# Reading the interface of a minibinder against immunity protein 8

The target is immunity protein 8 of a polymorphic toxin system from Streptosporangiaceae, or possibly one domain of it. Its site, built mostly from strands and loops, mixes many acidic side chains with aromatic ones and an arginine.

Target sequence: MSSFRWPDLEDGHGVADPAHACELLEMYVGPQSEPGEERFQLTVCTPSALAERLHHHPVLIGRHWLFVPELRPAEVGRWLSDRIAVLEAATWSELAAKIGRIGEWEFEDWLGGPEE

Starting minibinder, 66 residues: MEPIIKNEANIGGKKDLRVEAYALSDRTLLIRFTDEDGKVYSGQMKKMGYFTKERGIRAVAHFLRQ

Backbone model:
Amino acid sequence: MSSFRWPDLEDGHGVADPAHACELLEMYVGPQSEPGEERFQLTVCTPSALAERLHHHPVLIGRHWLFVPELRPAEVGRWLSDRIAVLEAATWSELAAKIGRIGEWEFEDWLGGPEE
Amino acid sequence: MEPIIKNEANIGGKKDLRVEAYALSDRTLLIRFTDEDGKVYSGQMKKMGYFTKERGIRAVAHFLRQ
Repeated sequence: MSSFRWPDLEDGHGVADPAHACELLEMYVGPQSEPGEERFQLTVCTPSALAERLHHHPVLIGRHWLFVPELRPAEVGRWLSDRIAVLEAATWSELAAKIGRIGEWEFEDWLGGPEE
Repeated sequence: MEPIIKNEANIGGKKDLRVEAYALSDRTLLIRFTDEDGKVYSGQMKKMGYFTKERGIRAVAHFLRQ
């Protein structure tokens, strides 16, 4: 199942200016048949906030950005949930790699096993 | 190298798993697990901000899922 967190937004305050915002979103998604979720993250940004960032950082690599005309957290969560729900894969790792096209997967390139 | 955080977790029926995180680079953490028998395992994950206890628990769960 999935859930969303906006770690840099204060509890109860929300987005100060939805038309000019750029916020980190954490998505937590996991296999339906097992407990536990894994983190995928992305930057949700309005065009005006992107323009402001580019005045200070003349080049930005655009991996894992979501652009919206106004930043409405509930609407972003709904859109992402719908997009993730239509993804298909045989294993969790394959599904997570597809989700990783949208948000940066914390275990991308994981090489795990015994030491030695 | 010194671990960033040391935690213990009980996930998937394993008890007293020792979890340590180390900075491998500016983007990557090494996650090391030691089980009750003293066996050591490792994996790599993206830094993506601060390493917390919850991140360690997820790393253990991810390892056990593999």

The binder's fourth strand runs along the target's C-terminal stretch, between E104 and E115, while its helix faces target E38, R39, F107 and W110. Nothing here comes from an experiment: every structure and every effect on binding is computed. Each mutant is compared with the current lead, which at first is the starting design.

## 1. Q66->L

Q66, the binder's terminal residue, only grazes target S93 and W110. Does Q66->L improve complementarity at the interface?

No, predicted binding worsens. The mutant cannot be placed reliably on the target, so there are no contacts to explain the loss.

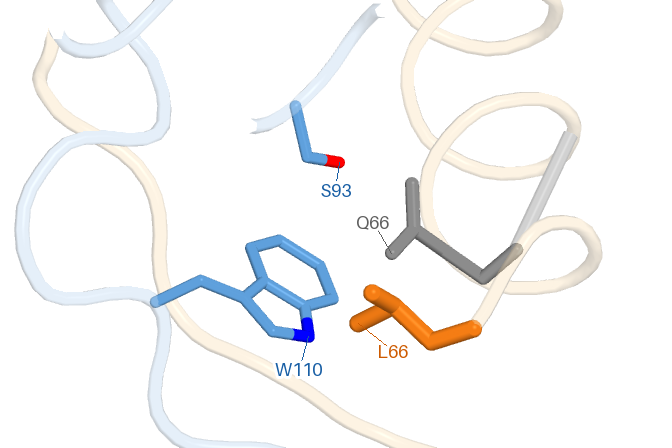
Q66->L near target S93 and W110, with the old side chain gray, the new one orange and target residues blue. The close-ups each come from a single predicted structure, whose polar contacts are dashed; some don't hold up in repeat predictions, and the text doesn't count them.

## 2. K46->Q

K46, on the binder's fourth strand, forms a salt bridge with target E104, pairs backbones with E106 and touches E108. With K46->Q, would the binder hold on more firmly?

No, about as firmly as before, by prediction, and lysine stays. Glutamine loses the salt bridge but keeps the backbone pairing and hydrogen-bonds to the backbone of target E108, which may compensate.

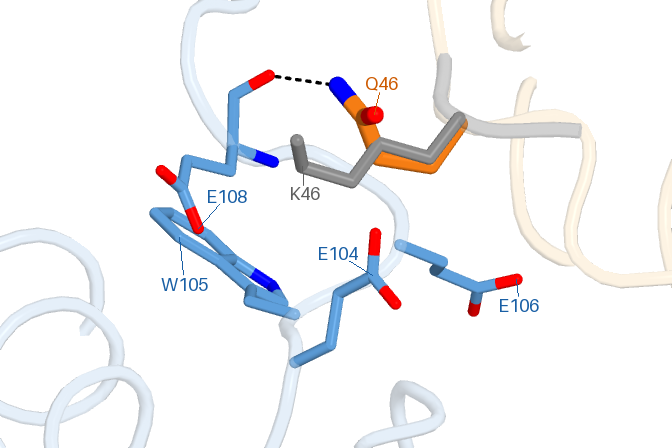
K46->Q beside target E104, E106 and E108.

## 3. R65->K

R65, on the binder's helix, rests against target P31 and forms salt bridges with E34 and E38. Is R65->K likely to strengthen binding?

No, it probably weakens it. No dependable pose emerges, so the cause is uncertain. Since both residues are positive, arginine's reach or its broad hydrogen-bonding group may matter beyond charge.

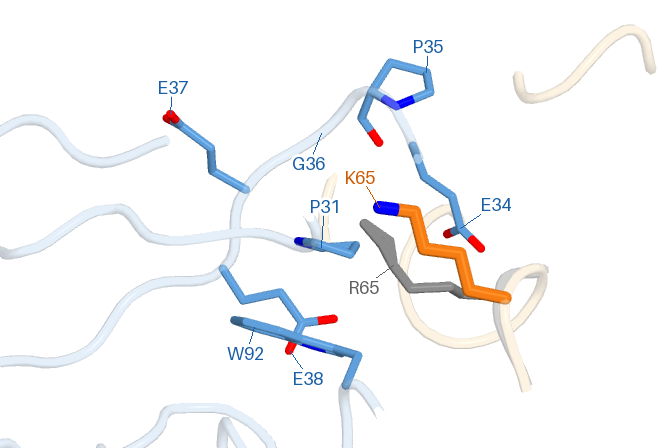
R65->K, overlaid on the earlier design's pose, near target P31, E34 and E38.

## 4. R32->A

R32, on the binder's third strand, pairs its charge with target E115. What happens to binding when the binder carries R32->A?

It probably stays level, and the edit is not kept. Alanine makes no lasting target contact. Binder V40 loses its backbone bond to target E115, while binder Q44 gains one to target L111. The salt bridge seems dispensable.

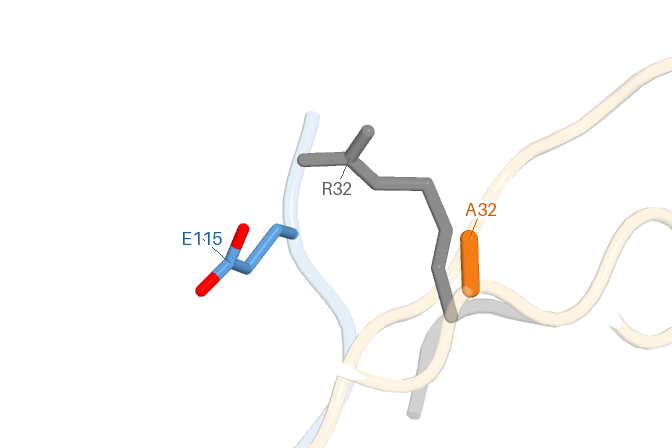
R32->A beside target E115.

## 5. R58->A

R58, on the binder's helix, forms a salt bridge with target E106 and lies near the positive target R39. Is complex formation favoured or disfavoured by R58->A?

Strongly favoured, by prediction, and this mutant becomes the current lead. Alanine nestles against target G36 and F107. Binder R55 gains contacts with target Y28 and the E37 backbone, and binder I31 reaches target W110. A compact nonpolar side chain probably lets the helix settle while relieving charge repulsion, outweighing the lost salt bridge.

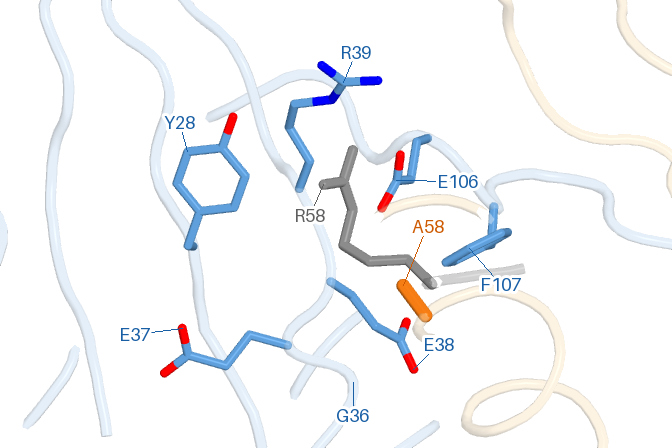
R58->A among target G36, R39, E106 and F107.

## 6. A58->E

Binder A58 now sits against target G36 and F107. Does the A58->E mutant hold the target more tightly?

Seemingly not; its predicted grip loosens. Glutamate keeps target G36 and hydrogen-bonds to the E37 backbone, but leaves F107. Binder A61 and R65 also lose contact with target G36. A longer, charged side chain apparently fits less well, even with target R39 nearby.

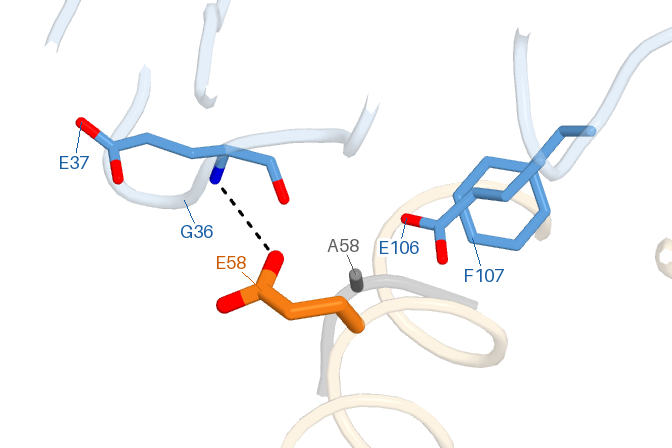
A58->E beside target G36, E37 and F107.

## 7. A58->Y

The current lead still meets target G36 and F107 through the methyl group of A58. Does A58->Y improve complementarity?

No, predicted binding worsens sharply. Despite its size, tyrosine contacts only target G36, and binder A61 and R65 again lose their hold on that glycine. The ring may be too bulky for the helix to seat properly.

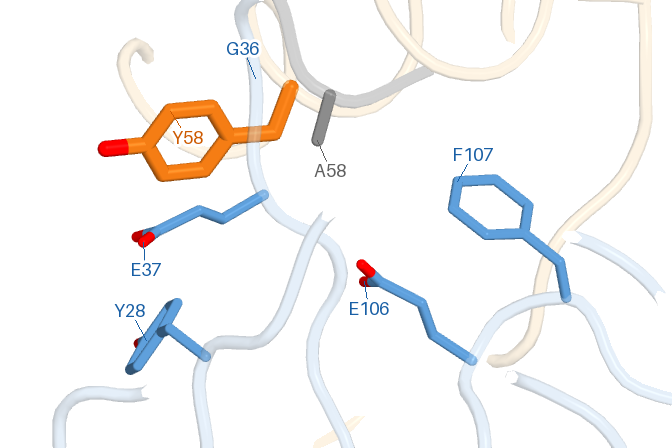
A58->Y near target Y28, G36 and F107.

## 8. Q66->I

In the current lead, the terminal Q66 hydrogen-bonds to target S93. With Q66->I, would the binder hold on more firmly?

No, less firmly, as modelled. Isoleucine merely brushes target S93 and W110, and its side chain cannot hydrogen-bond. Taken with the leucine mutant, this suggests that the position offers little for a hydrophobic group to grip.

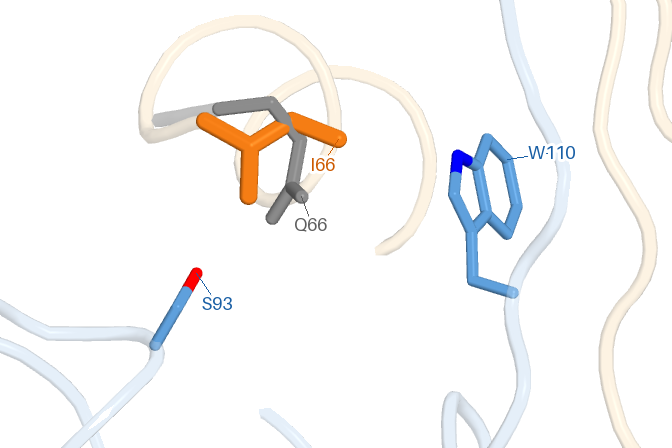
Q66->I beside target S93 and W110.

## 9. A58->G

Consider binder A58 again, with its methyl against target G36 and F107. Is A58->G likely to strengthen binding?

No, it probably weakens it greatly. Glycine hardly reaches target E37 and F107, and the bond from binder Q66 to target S93 disappears. Losing the methyl probably costs both packing and helix stability. Of the residues tried here, alanine alone seems to fill the space without crowding it.

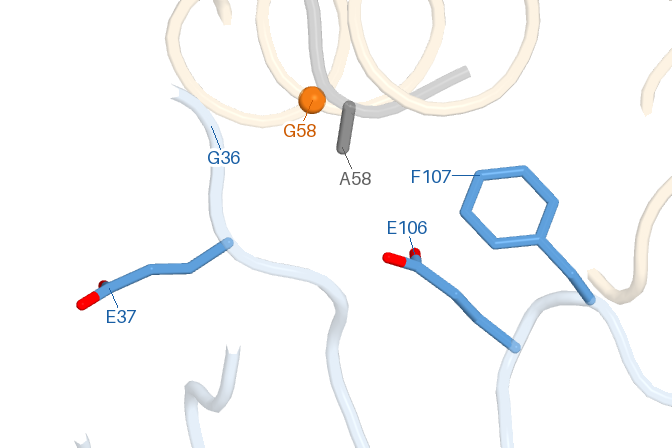
A58->G near target G36, E37 and F107.

## 10. I57->K

I57, on the binder's helix, makes only glancing contact with target G36. What happens to binding with I57->K?

It probably deteriorates. Lysine finds no stable partner on the target, and the contacts do not explain the decline. Isoleucine might support the binder's own fold.

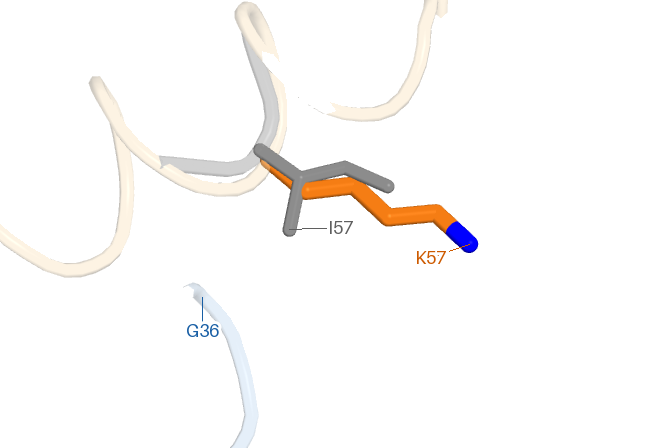
I57->K beside target G36.

## 11. M45->Y

M45, on the binder's fourth strand, lies against target E106 and F107. Is complex formation favoured or disfavoured by M45->Y?

Disfavoured, according to the computation. Tyrosine adds hydrogen bonds to target R39 and E106 and reaches W110. However, binder K46 loses its backbone pairing with target E106, and binder A58 leaves target G36. The rigid ring may displace neighbours that flexible methionine accommodates.

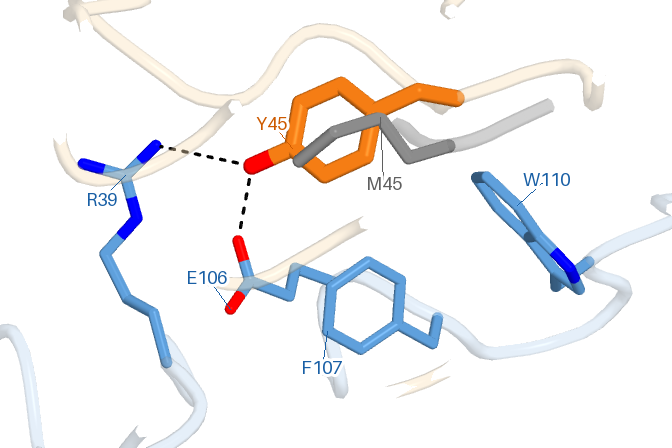
M45->Y among target R39, E106, F107 and W110.

## 12. F63->Q

F63, on the binder's helix, leans on target W110 and G113. Does the F63->Q mutant hold the target more tightly?

Seemingly yes; predicted binding improves, and it becomes the current lead. Glutamine lies against target W110 and G112 and hydrogen-bonds to W110 and the G113 backbone. Binder Q44 gains backbone pairing with target L111, though binder K46 loses its pairing with target E106. The amide probably satisfies polar groups that a phenyl ring can only cover.

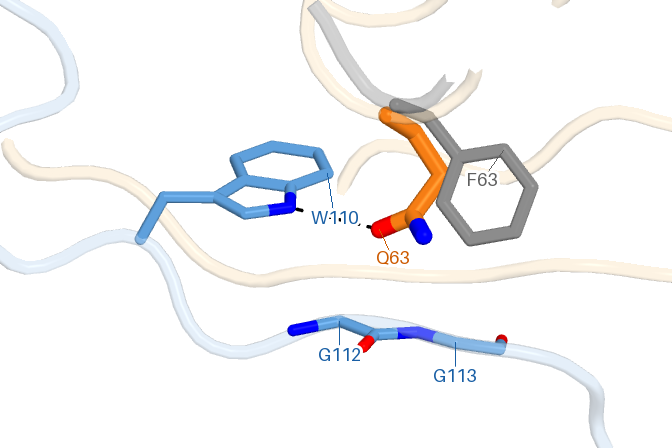
F63->Q beside target W110, G112 and G113.

## 13. M48->Y

M48, in a binder loop, touches target R39, Q41, E104, W105 and E106, and its backbone hydrogen-bonds to R39. Does M48->Y improve complementarity?

No, modelled binding worsens. Tyrosine keeps that bond and adds one to the backbone of target E104, but stops packing against R39, E104 and W105. Binder K46 also loses a salt bridge with target E108. Methionine probably moulds itself better to this surface.

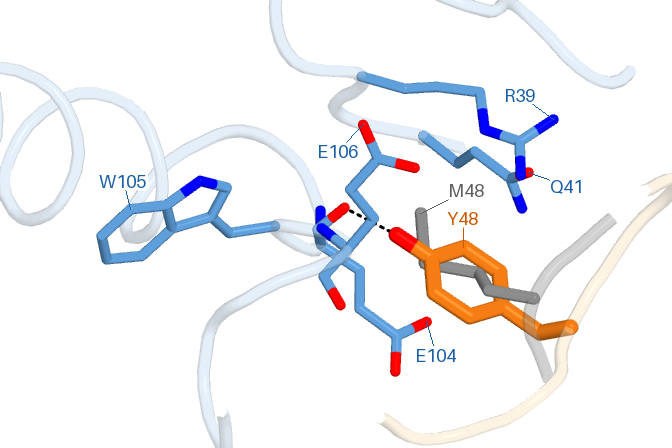
M48->Y among target R39, Q41, E104, W105 and E106.

## 14. H62->I

H62, on the binder's helix, hydrogen-bonds to target E38 and sits among W105, F107 and W110. With H62->I, would the binder hold on more firmly?

No, far less firmly, by prediction. Isoleucine still touches target E38, F107 and W110, but loses the hydrogen bond and W105, which binder M48 also leaves. A branched aliphatic group seems a poor substitute for a flat ring in this aromatic cluster.

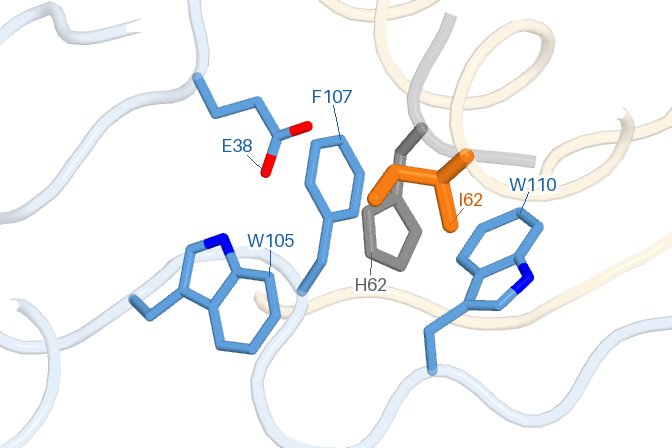
H62->I among target E38, W105, F107 and W110.

## 15. V40->N

V40, on the binder's fourth strand, rests against target E115 and pairs backbones with it. Is V40->N likely to strengthen binding?

No, it is probably neutral, and valine stays. Asparagine makes the same contacts, with gains and losses elsewhere. The backbone bond needs no particular side-chain group, which may explain why a residue of similar size serves.

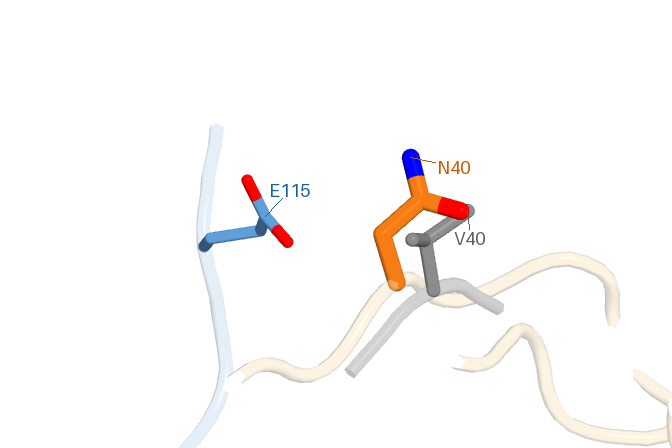
V40->N beside target E115.

## 16. H62->Y

Binder H62 still bonds to target E38 and contacts W105, F107 and W110. What happens to binding with H62->Y?

It probably improves, and this mutant becomes the current lead. Tyrosine touches all the same residues, without the hydrogen bond. Binder K46 gains a bond to the backbone of target W105, and binder Y50 reaches target L24, though some helix contacts with target G36 and E106 go. Set beside isoleucine, this suggests that a ring reaching target W105 matters more than the bond to E38.

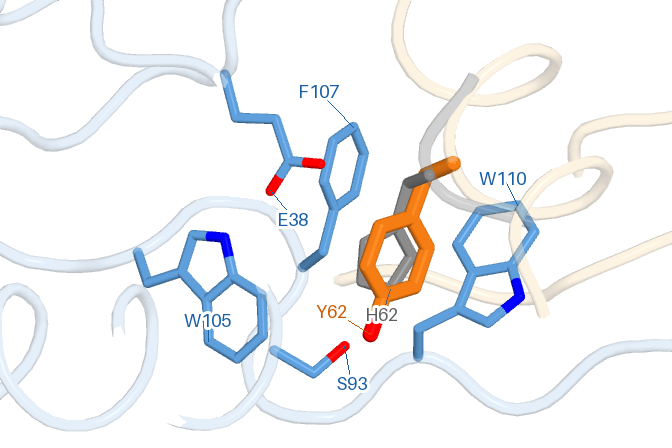
H62->Y among target E38, W105, F107 and W110.

## 17. V40->Y

Binder V40 retains its packing and backbone bond with target E115. Is complex formation favoured or disfavoured by V40->Y?

Disfavoured, as computed. Tyrosine preserves those contacts, while binder K46 stops packing against target E106. The local contacts offer no explanation, though extra bulk might disturb the strand in a way asparagine does not.

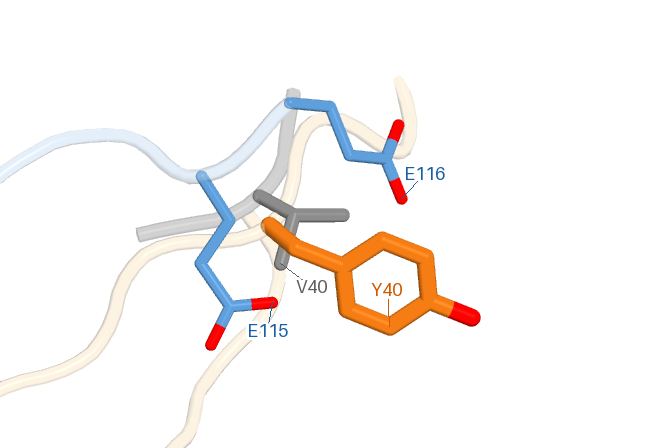
V40->Y near target E115 and E116.

## 18. Y50->E

Y50, in a binder loop, touches target P7, D8 and L24 and hydrogen-bonds to D8, while its backbone bonds to target R39. Does the Y50->E mutant hold the target more tightly?

Seemingly not; its predicted grip stays similar, and tyrosine is retained. Glutamate keeps only the backbone bond. Either the ring's contacts contribute little, or a negative charge near target R39 offsets their loss.

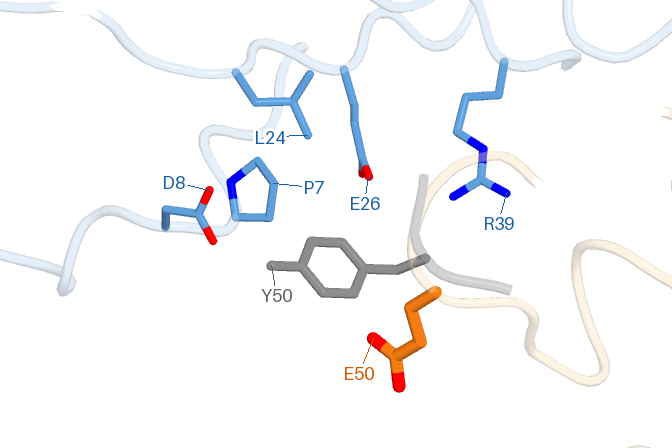
Y50->E near target P7, D8, L24 and R39.

## What this target wants from a binder

The best design overall carries R58->A, F63->Q and H62->Y. Its interface is modelled with confidence, and it is predicted to bind far better than the start.

Final sequence: MEPIIKNEANIGGKKDLRVEAYALSDRTLLIRFTDEDGKVYSGQMKKMGYFTKERGIAAVAYQLRQ

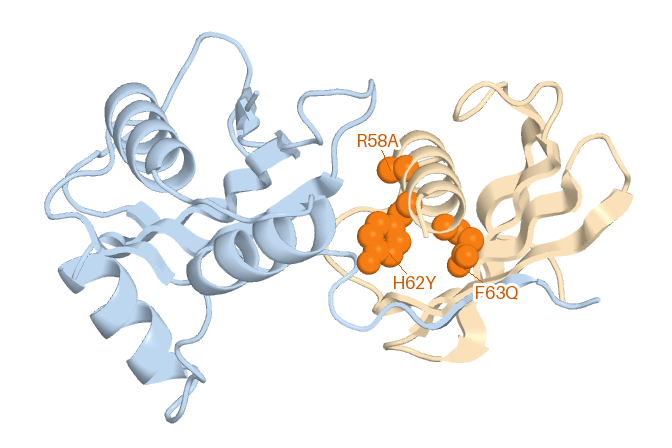
The whole final complex, with the target pale blue, the binder pale orange and the side chains that differ from the start as orange spheres.

The predictions favour a binder helix fitted closely to the target's aromatic residues. That means alanine at binder position 58 against target F107, an aromatic ring at 62 among target W105, F107 and W110, and glutamine at 63 to hydrogen-bond with target W110 and the G113 backbone. Nearby, they favour keeping binder I57, R65 and Q66, although the reasons are less clear.

The binder's fourth strand and the following loop carry much of the rest, through backbone bonds with target L111, G113 and E115 and flexible methionines at binder positions 45 and 48. The salt bridges of binder R32 and K46 and the ring of binder Y50 each appear replaceable, and position 40 accepts valine or asparagine.

In the binder, the predictions argue against bulk, charge or glycine at 58, isoleucine at 62, branched hydrophobic residues at 66, and tyrosine at 40, 45 or 48. Even on this acidic site, they tend to favour a side chain that fits its surroundings over one that merely offers an opposite charge.